The target was a Glu/Leu/Phe/Val dehydrogenase from the TACK group.

Target sequence: MAQPDPFENATKQVNDACDVLGINDKGIRDYLIMPNRFLRVKVPVKMDDGKIRVFTGFRCQHNNDRGPYKGGIRYFDPEGGVKYMEREVMALSSWMTWKCAVVDIPLGGAKGGVFVNPKKEKLVMASLKD

Starting minibinder sequence: QISPEEKEKIVEEFVKELAKKYKSGEMSLKDLVKSLAEKFGLDLEDPEEYFKNLKILIYMIILVLNIN

Folding the sequences together gives this model.
């Protein structure tokens, strides 16, 4: 059974709110919905056995109008599929943008993800600075 | 001074109150939007603050529509 698309759900929530406000302008809706950037990155990790493993990571940068991006990293089980991970990261980044705006924190929303199961992999955190 | 956590709690409590009135039929959606805008000073006619106020209203409306 395919899971619901989390970014489609987040998009619907924004569109419903726009309907309530009487905002029909596609440009304003796209501004609210579309992330600024979606990045695929390599995540090299030196494992406990000394070997280097390279995992796939993603970072969605939703909006930075109010300041630097804020958001953490989530681990996604490979069995859940890459498309679901990408869509979930997009949805979470948008939620972070809304939350920061409402509490008046000068930050924009972002969220990262790494395609790995840390319980099945003995993960030693590598630097993400690069 | 009010912390971000206190602001979030104030917002959540007010939104829950309005959501109850909306779901009971006591308040229309237009009245709900007006109440949110007035309570939090969210003026969509202010061009300098338009996108900030828009984001805040969007979030609050999403919360109202998705609370039990």

All structures and binding outcomes described here were predicted by computation; none was measured.

## Candidate 1

The first candidate combined P4I, Y50F and F51Y. Binder P4, in helix 1, lay against target V103 and I105, while Y50 and F51, in helix 3, met target I28 and Y31, respectively.

Following these substitutions, the binder was predicted to bind far more weakly. No reliable complex emerged, so contacts could not explain the loss. The starting design remained the baseline.

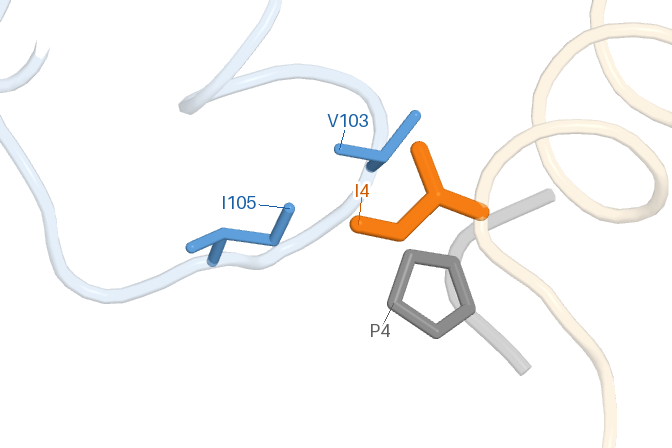
P4I beside target V103 and I105, with the old side chain gray, the new one orange and target residues blue. Dashes in these pictures mark polar contacts in a single prediction; the text counts only contacts that most of the models share.

## Candidate 2

Next came L42I, Y50F and I58L. The binder's loop residue L42 had no steady partner, Y50 touched target I28, and I58 in helix 3 sat among target A17, C18, L21 and L32.

Relative to the baseline, these substitutions sharply lowered predicted affinity. Although each was chemically conservative, together they left the binder without a dependable placement.

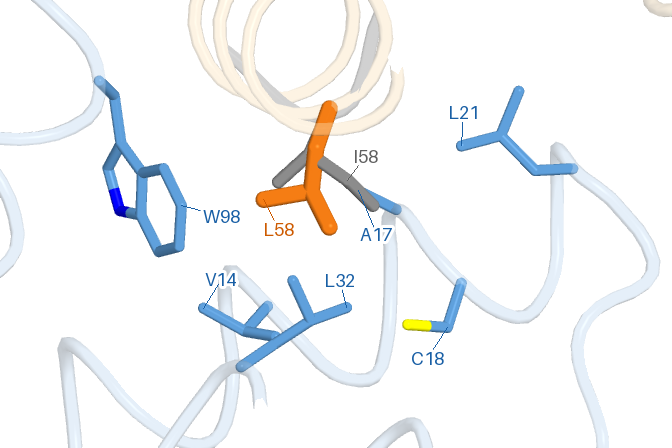
I58L among target V14, A17, C18, L21, L32 and W98.

## Candidate 3

L29A and V33E altered binder helix 2, where L29 rested on target V20 and V33 on target L21.

In the modelled complex, this was an affinity-reducing change. Both contacts persisted and binder L54 and L65 gained others, but binder K52 lost its salt bridge to target D104, and K55 lost contact with target Y31. Those losses, or a carboxylate against leucine, may have outweighed the gains.

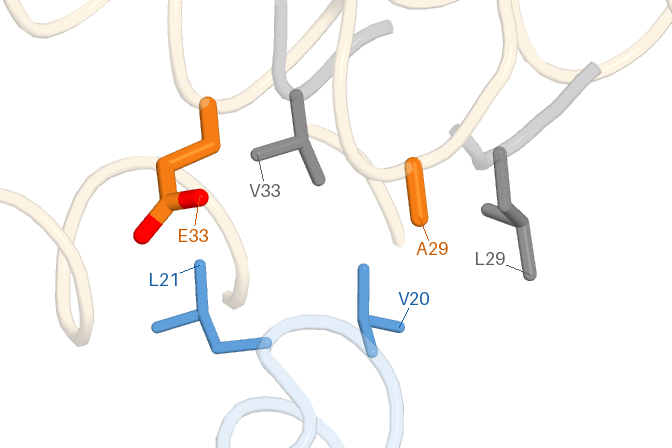
V33E and L29A beside target V20 and L21.

## Candidate 4

I61Y and L63M changed helix 3. Binder I61 had contacted target A17, V20 and L21, whereas L63 only grazed target W95.

The pair appeared to hurt predicted binding badly, and no trustworthy complex formed. Tyrosine may have been too bulky for that aliphatic patch, although its effect was not isolated.

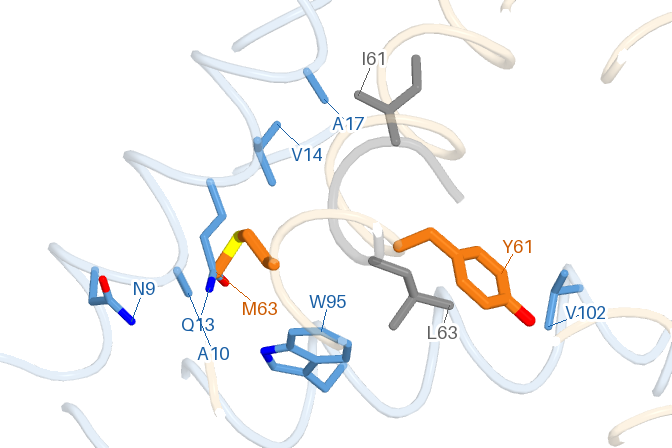
I61Y and L63M laid onto the baseline's pose, near target Q13, V14, A17, W95 and V102.

## Candidate 5

E8M, L29W and L57E spanned all three helices. Binder E8 had formed a salt bridge with target K99 and touched V103; binder L29 and L57 met target V20 and L21, respectively.

Predicted affinity worsened. M8 lay against target K99, V102 and V103 without the salt bridge, W29 reached target V20 and L21, and E57 stayed on L21, which binder V33 no longer touched. Placing a charge against this nonpolar surface was one plausible cost.

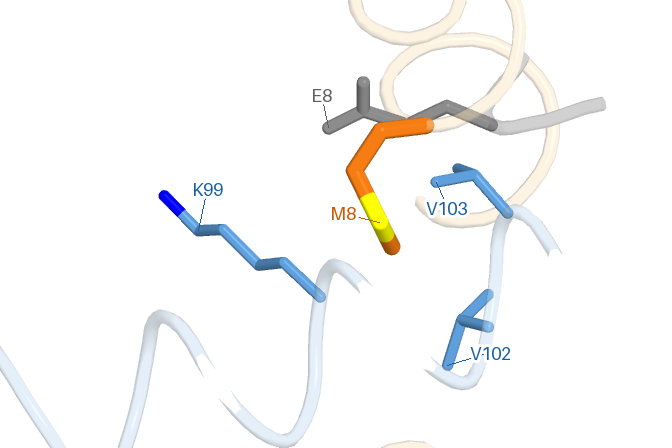
E8M beside target K99, V102 and V103.

## Candidate 6

F51N, L54F and L57N replaced helix 3 residues that touched target Y31, L32 and L21, respectively.

Judged against the baseline, the variant's predicted hold was far looser, and its position was uncertain. Exchanging two hydrophobic side chains for small amides probably removed useful packing surface.

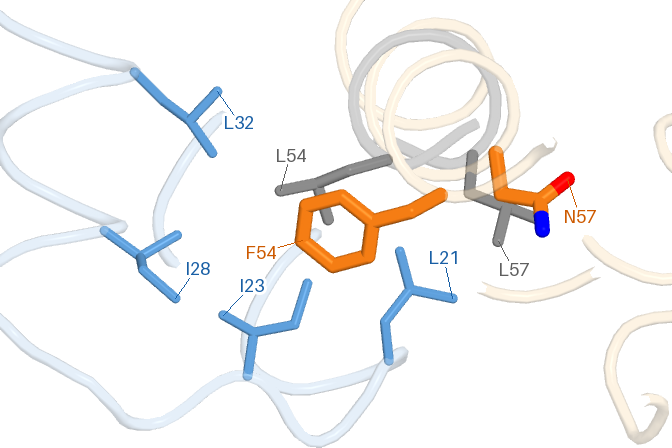
L54F and L57N near target L21, I23, I28 and L32.

## Candidate 7

K52L was paired with I61Y. In helix 3, K52 had formed a salt bridge with target D104, and I61 had covered target A17, V20 and L21.

Following these substitutions, the binder was expected to bind much more weakly. Neither candidate containing Y61 gave a credible complex, which strengthened the suspicion that the ring did not fit.

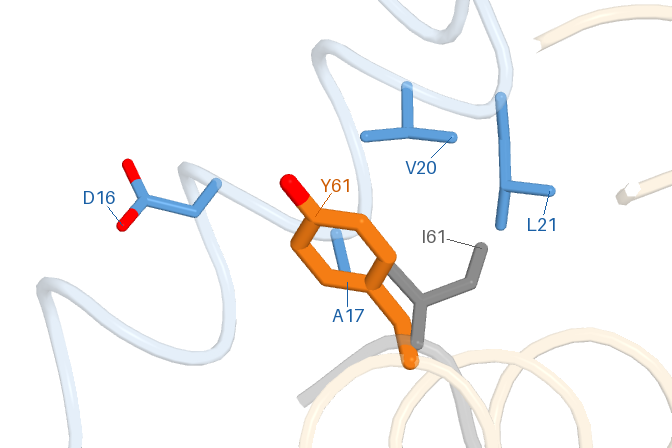
I61Y beside target D16, A17, V20 and L21.

## Candidate 8

This candidate carried K7F, K52E and L57K. Binder K7, in helix 1, had leaned on target V103, K52 had paired with target D104, and L57 had touched target L21.

Compared with the baseline, the set greatly lowered computed affinity, leaving no clear binding mode. Charge reversal near target D104 and a new charge beside L21 were both possible causes.

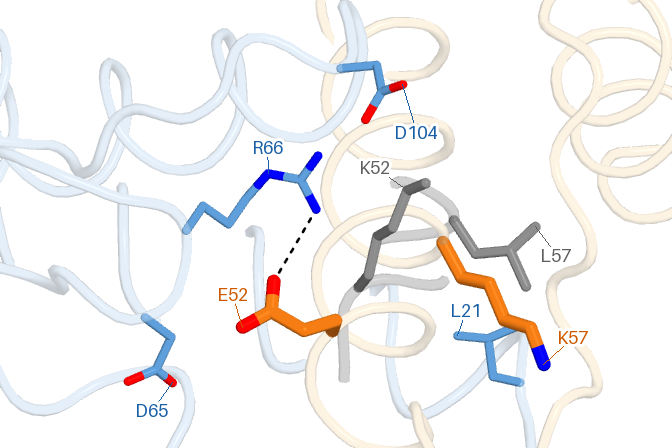
K52E and L57K with target L21, D65, R66 and D104.

## Candidate 9

K7A shortened the side chain that touched target V103, and I58L moved the branch point of the one surrounded by target A17, C18, L21 and L32.

For the modelled complex, the change was affinity-reducing. L58 shifted to target V14, A17 and W98, while A7 scarcely reached target V103. Weaker anchoring of helix 1 may have contributed.

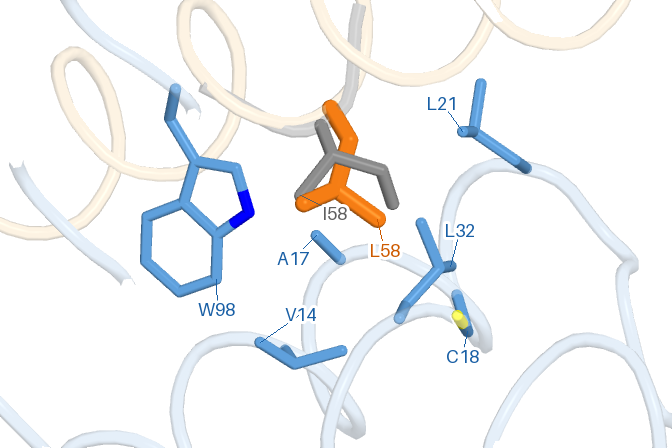
I58L with target V14, A17, C18, L21, L32 and W98.

## Candidate 10

K55Q, I58L and I61V all lay in helix 3. Binder K55 had made a hydrogen bond to target Y31 and a salt bridge to D65, and rested against Y31, T97 and W98. Binder I58 touched target A17, C18, L21 and L32, and I61 touched target A17, V20 and L21.

The combination appeared to help predicted binding and became the baseline. Q55 hydrogen-bonded to target N63 and D65 while staying on W98. L58 met target V14, A17, L32 and W98, and V61 kept its predecessor's partners. Binder K52 gained a backbone hydrogen bond to target R66, although the salt bridges to target K99 and D104 disappeared.

Glutamine's amide can both donate and accept hydrogen bonds, which probably suited this polar site. Because I58L had also appeared in two weaker candidates, any benefit from it apparently depended on the accompanying substitutions.

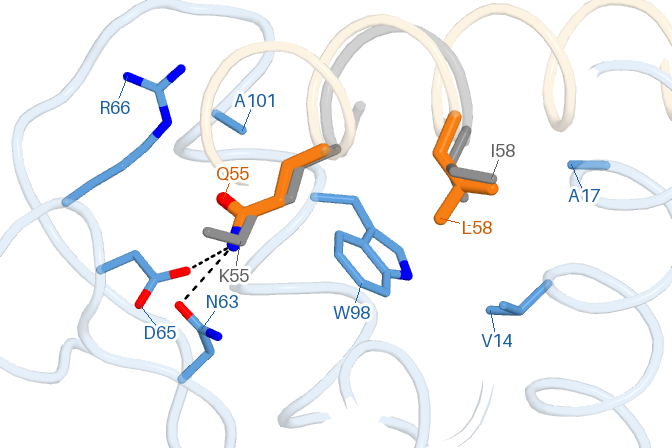
K55Q and I58L with target V14, A17, N63, D65, R66 and W98.

## Candidate 11

P4G, K7M and E8N changed three helix 1 residues that touched target V103; binder P4 also reached target I105.

Predicted affinity worsened greatly. M7 still rested on target V103, but G4 and N8 merely brushed it. The smaller residues probably covered this hydrophobic spot poorly, and both tend to destabilize helices.

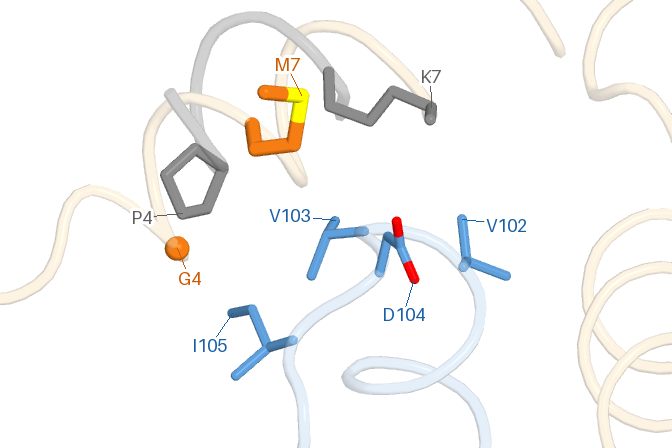
K7M and P4G near target V102, V103, D104 and I105.

## Candidate 12

P4M and V33W accompanied the reversion V61I. Binder P4 had touched target V103 and I105, V33 target L21, and V61 target A17, V20 and L21.

Against the baseline, the variant's modelled hold was looser. All three positions kept their partners, and W33 added target V20, which binder L65 lost. The larger side chains may have crowded that region, but the contacts offered no firm explanation.

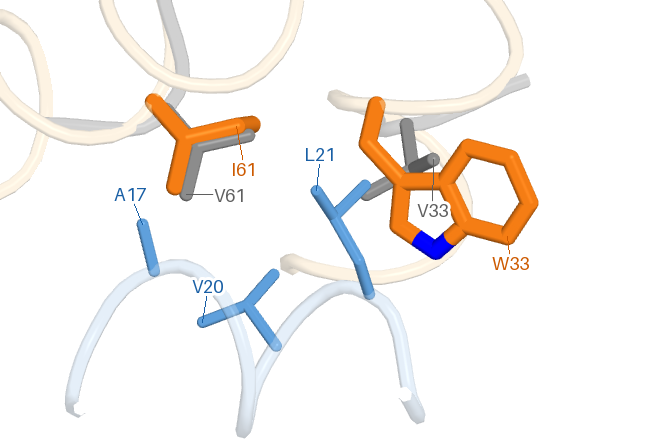
V61I and V33W beside target A17, V20 and L21.

## Candidate 13

L29D replaced the helix 2 leucine on target V20, and I56A trimmed a helix 3 residue that touched target R66, A101 and V102.

Following these substitutions, the binder was predicted to bind more strongly, and it became the baseline. D29 remained on target V20, and A56 touched only target A101. Meanwhile, binder V33 gained target V20, and binder L58 gained target L21. Alanine, being small and helix-favoring, may have let the binder settle closer, although its effect could not be separated from that of D29.

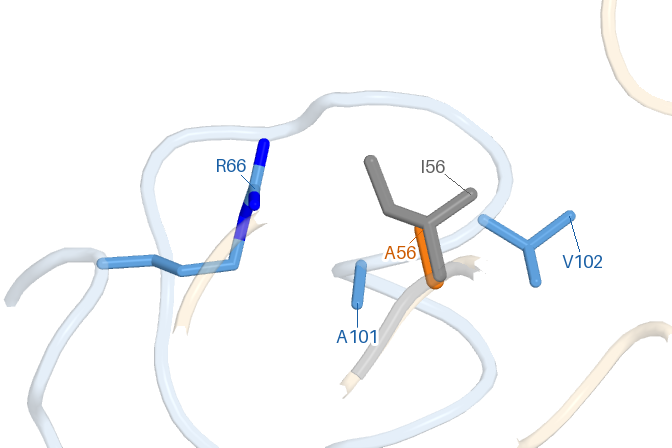
I56A beside target R66, A101 and V102.

## Candidate 14

A56I restored isoleucine opposite target A101, while V61W replaced the valine on target A17, V20 and L21.

Relative to the baseline, the pair steeply lowered predicted affinity, and the binder could not be placed reliably. Like tyrosine before it, tryptophan probably overfilled the space at binder position 61; I56 may have added to the crowding.

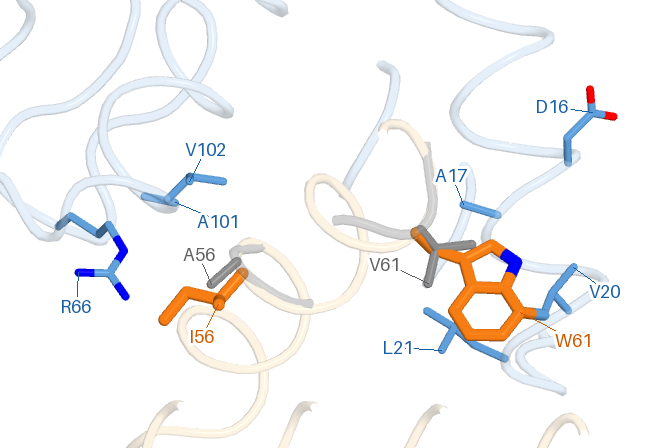
V61W and A56I with target A17, V20, L21, R66, A101 and V102.

## Candidate 15

K7G removed the side chain lying on target V103, and D29F put a ring where aspartate had touched target V20.

In the computed complex, this was a strongly affinity-reducing change. F29 reached target V20 and L21, but binder V33 lost the former and L58 the latter. G7 hardly met target V103, and binder P4 lost it too. Glycine may have loosened helix 1 while the ring displaced neighboring contacts.

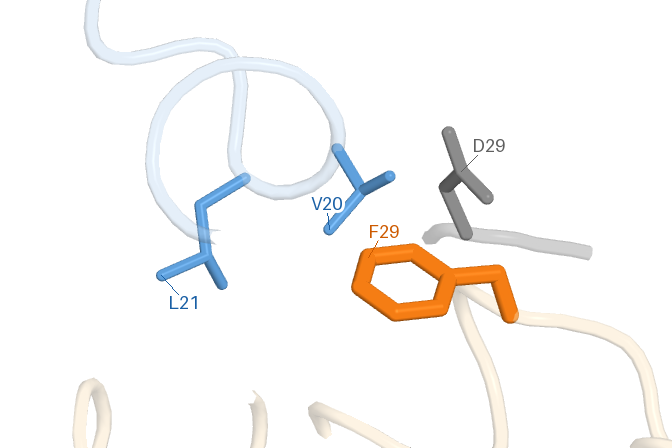
D29F beside target V20 and L21.

## Candidate 16

D29A, Q55F and M60L came next. Binder D29 had touched target V20, Q55 had hydrogen-bonded to target N63 and D65 beside W98, and M60 in helix 3 had met target V102.

The set appeared to hurt predicted binding. L60 kept its partner, but A29 only skimmed target V20. F55 spread across target Y31, L32, N63, R66, T97 and W98, while glutamine's hydrogen bonds vanished, as did the backbone bond between binder K52 and target R66. Broader packing apparently did not repay the lost polar interactions.

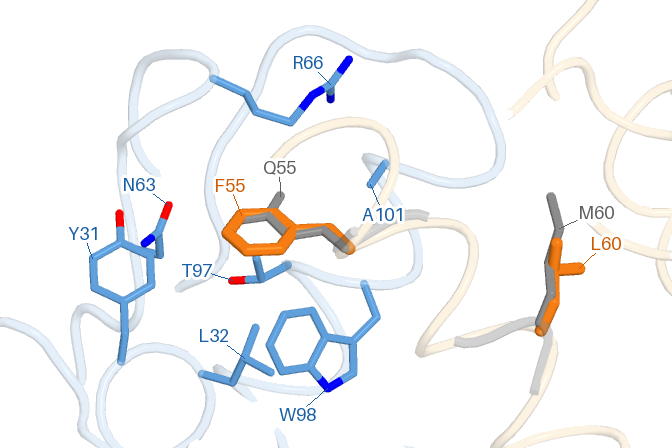
Q55F and M60L with target Y31, L32, N63, R66, T97 and W98.

## Candidate 17

A56L, L57M and L58F altered consecutive helix 3 residues. Binder A56 had touched target A101, L57 target L21, and L58 target V14, A17, L21, L32 and W98.

Predicted affinity worsened markedly. M57 retained target L21, but F58 lost it, and L56 made only glancing contact with target R66, A101 and V102. Binder Q55 also lost its hydrogen bond to target D65, suggesting that added bulk had propped the helix away.

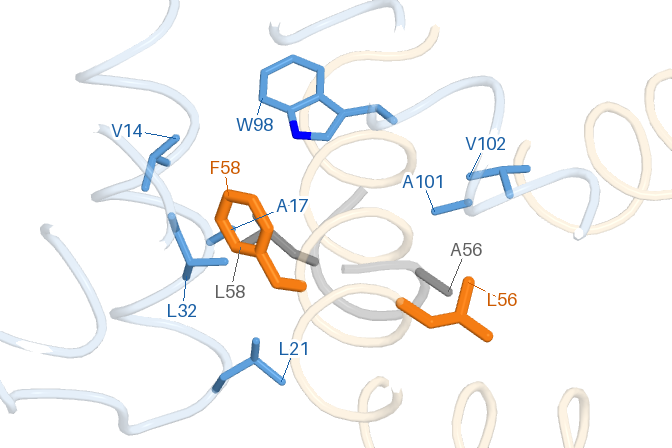
L58F and A56L among target V14, A17, L21, L32, W98, A101 and V102.

## What the predictions favored

Candidate 13 was the best design overall. It carried L29D, K55Q, I56A, I58L and I61V, gave a confidently modelled interface, and was predicted to bind far better than the starting design.

Final sequence: QISPEEKEKIVEEFVKELAKKYKSGEMSDKDLVKSLAEKFGLDLEDPEEYFKNLQALLYMVILVLNIN

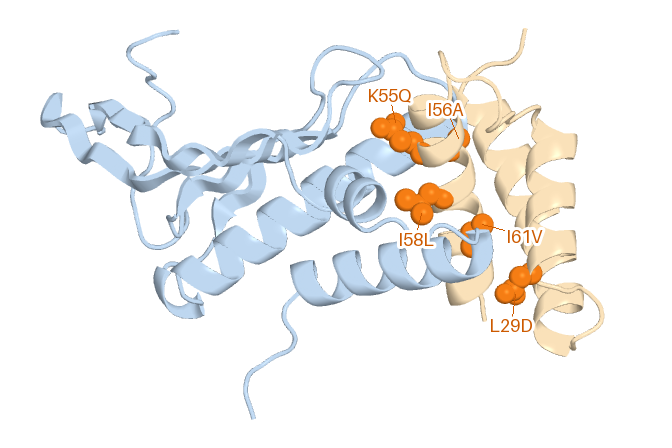
The final complex, with the target pale blue, the binder pale orange and side chains that differ from the start as orange spheres.

Binder helix 3 carried most of the interface. The predictions favored aliphatic side chains of modest size (L54, L57, L58, V61 and I62) against the target's hydrophobic surface around V14, A17, V20, L21 and L32. They also favored a hydrogen-bonding amide at binder position 55, facing target N63 and D65, and a small residue at 56, facing target A101. Binder F51 supplied aromatic packing on target Y31, and binder Y59 and M60 covered target V102.

On the flanks, the best models kept binder P4 and K7 against target V103, and compact D29 and V33 against target V20. The predictions disfavored aromatic rings at binder positions 29, 55, 58 and 61, polar or charged residues at 57, and truncation of the helix 1 contacts. Because substitutions were always made in groups, each preference remained an inference. Taken together, they suggested that this target rewarded close fit and matched hydrogen bonds more than added hydrophobic bulk.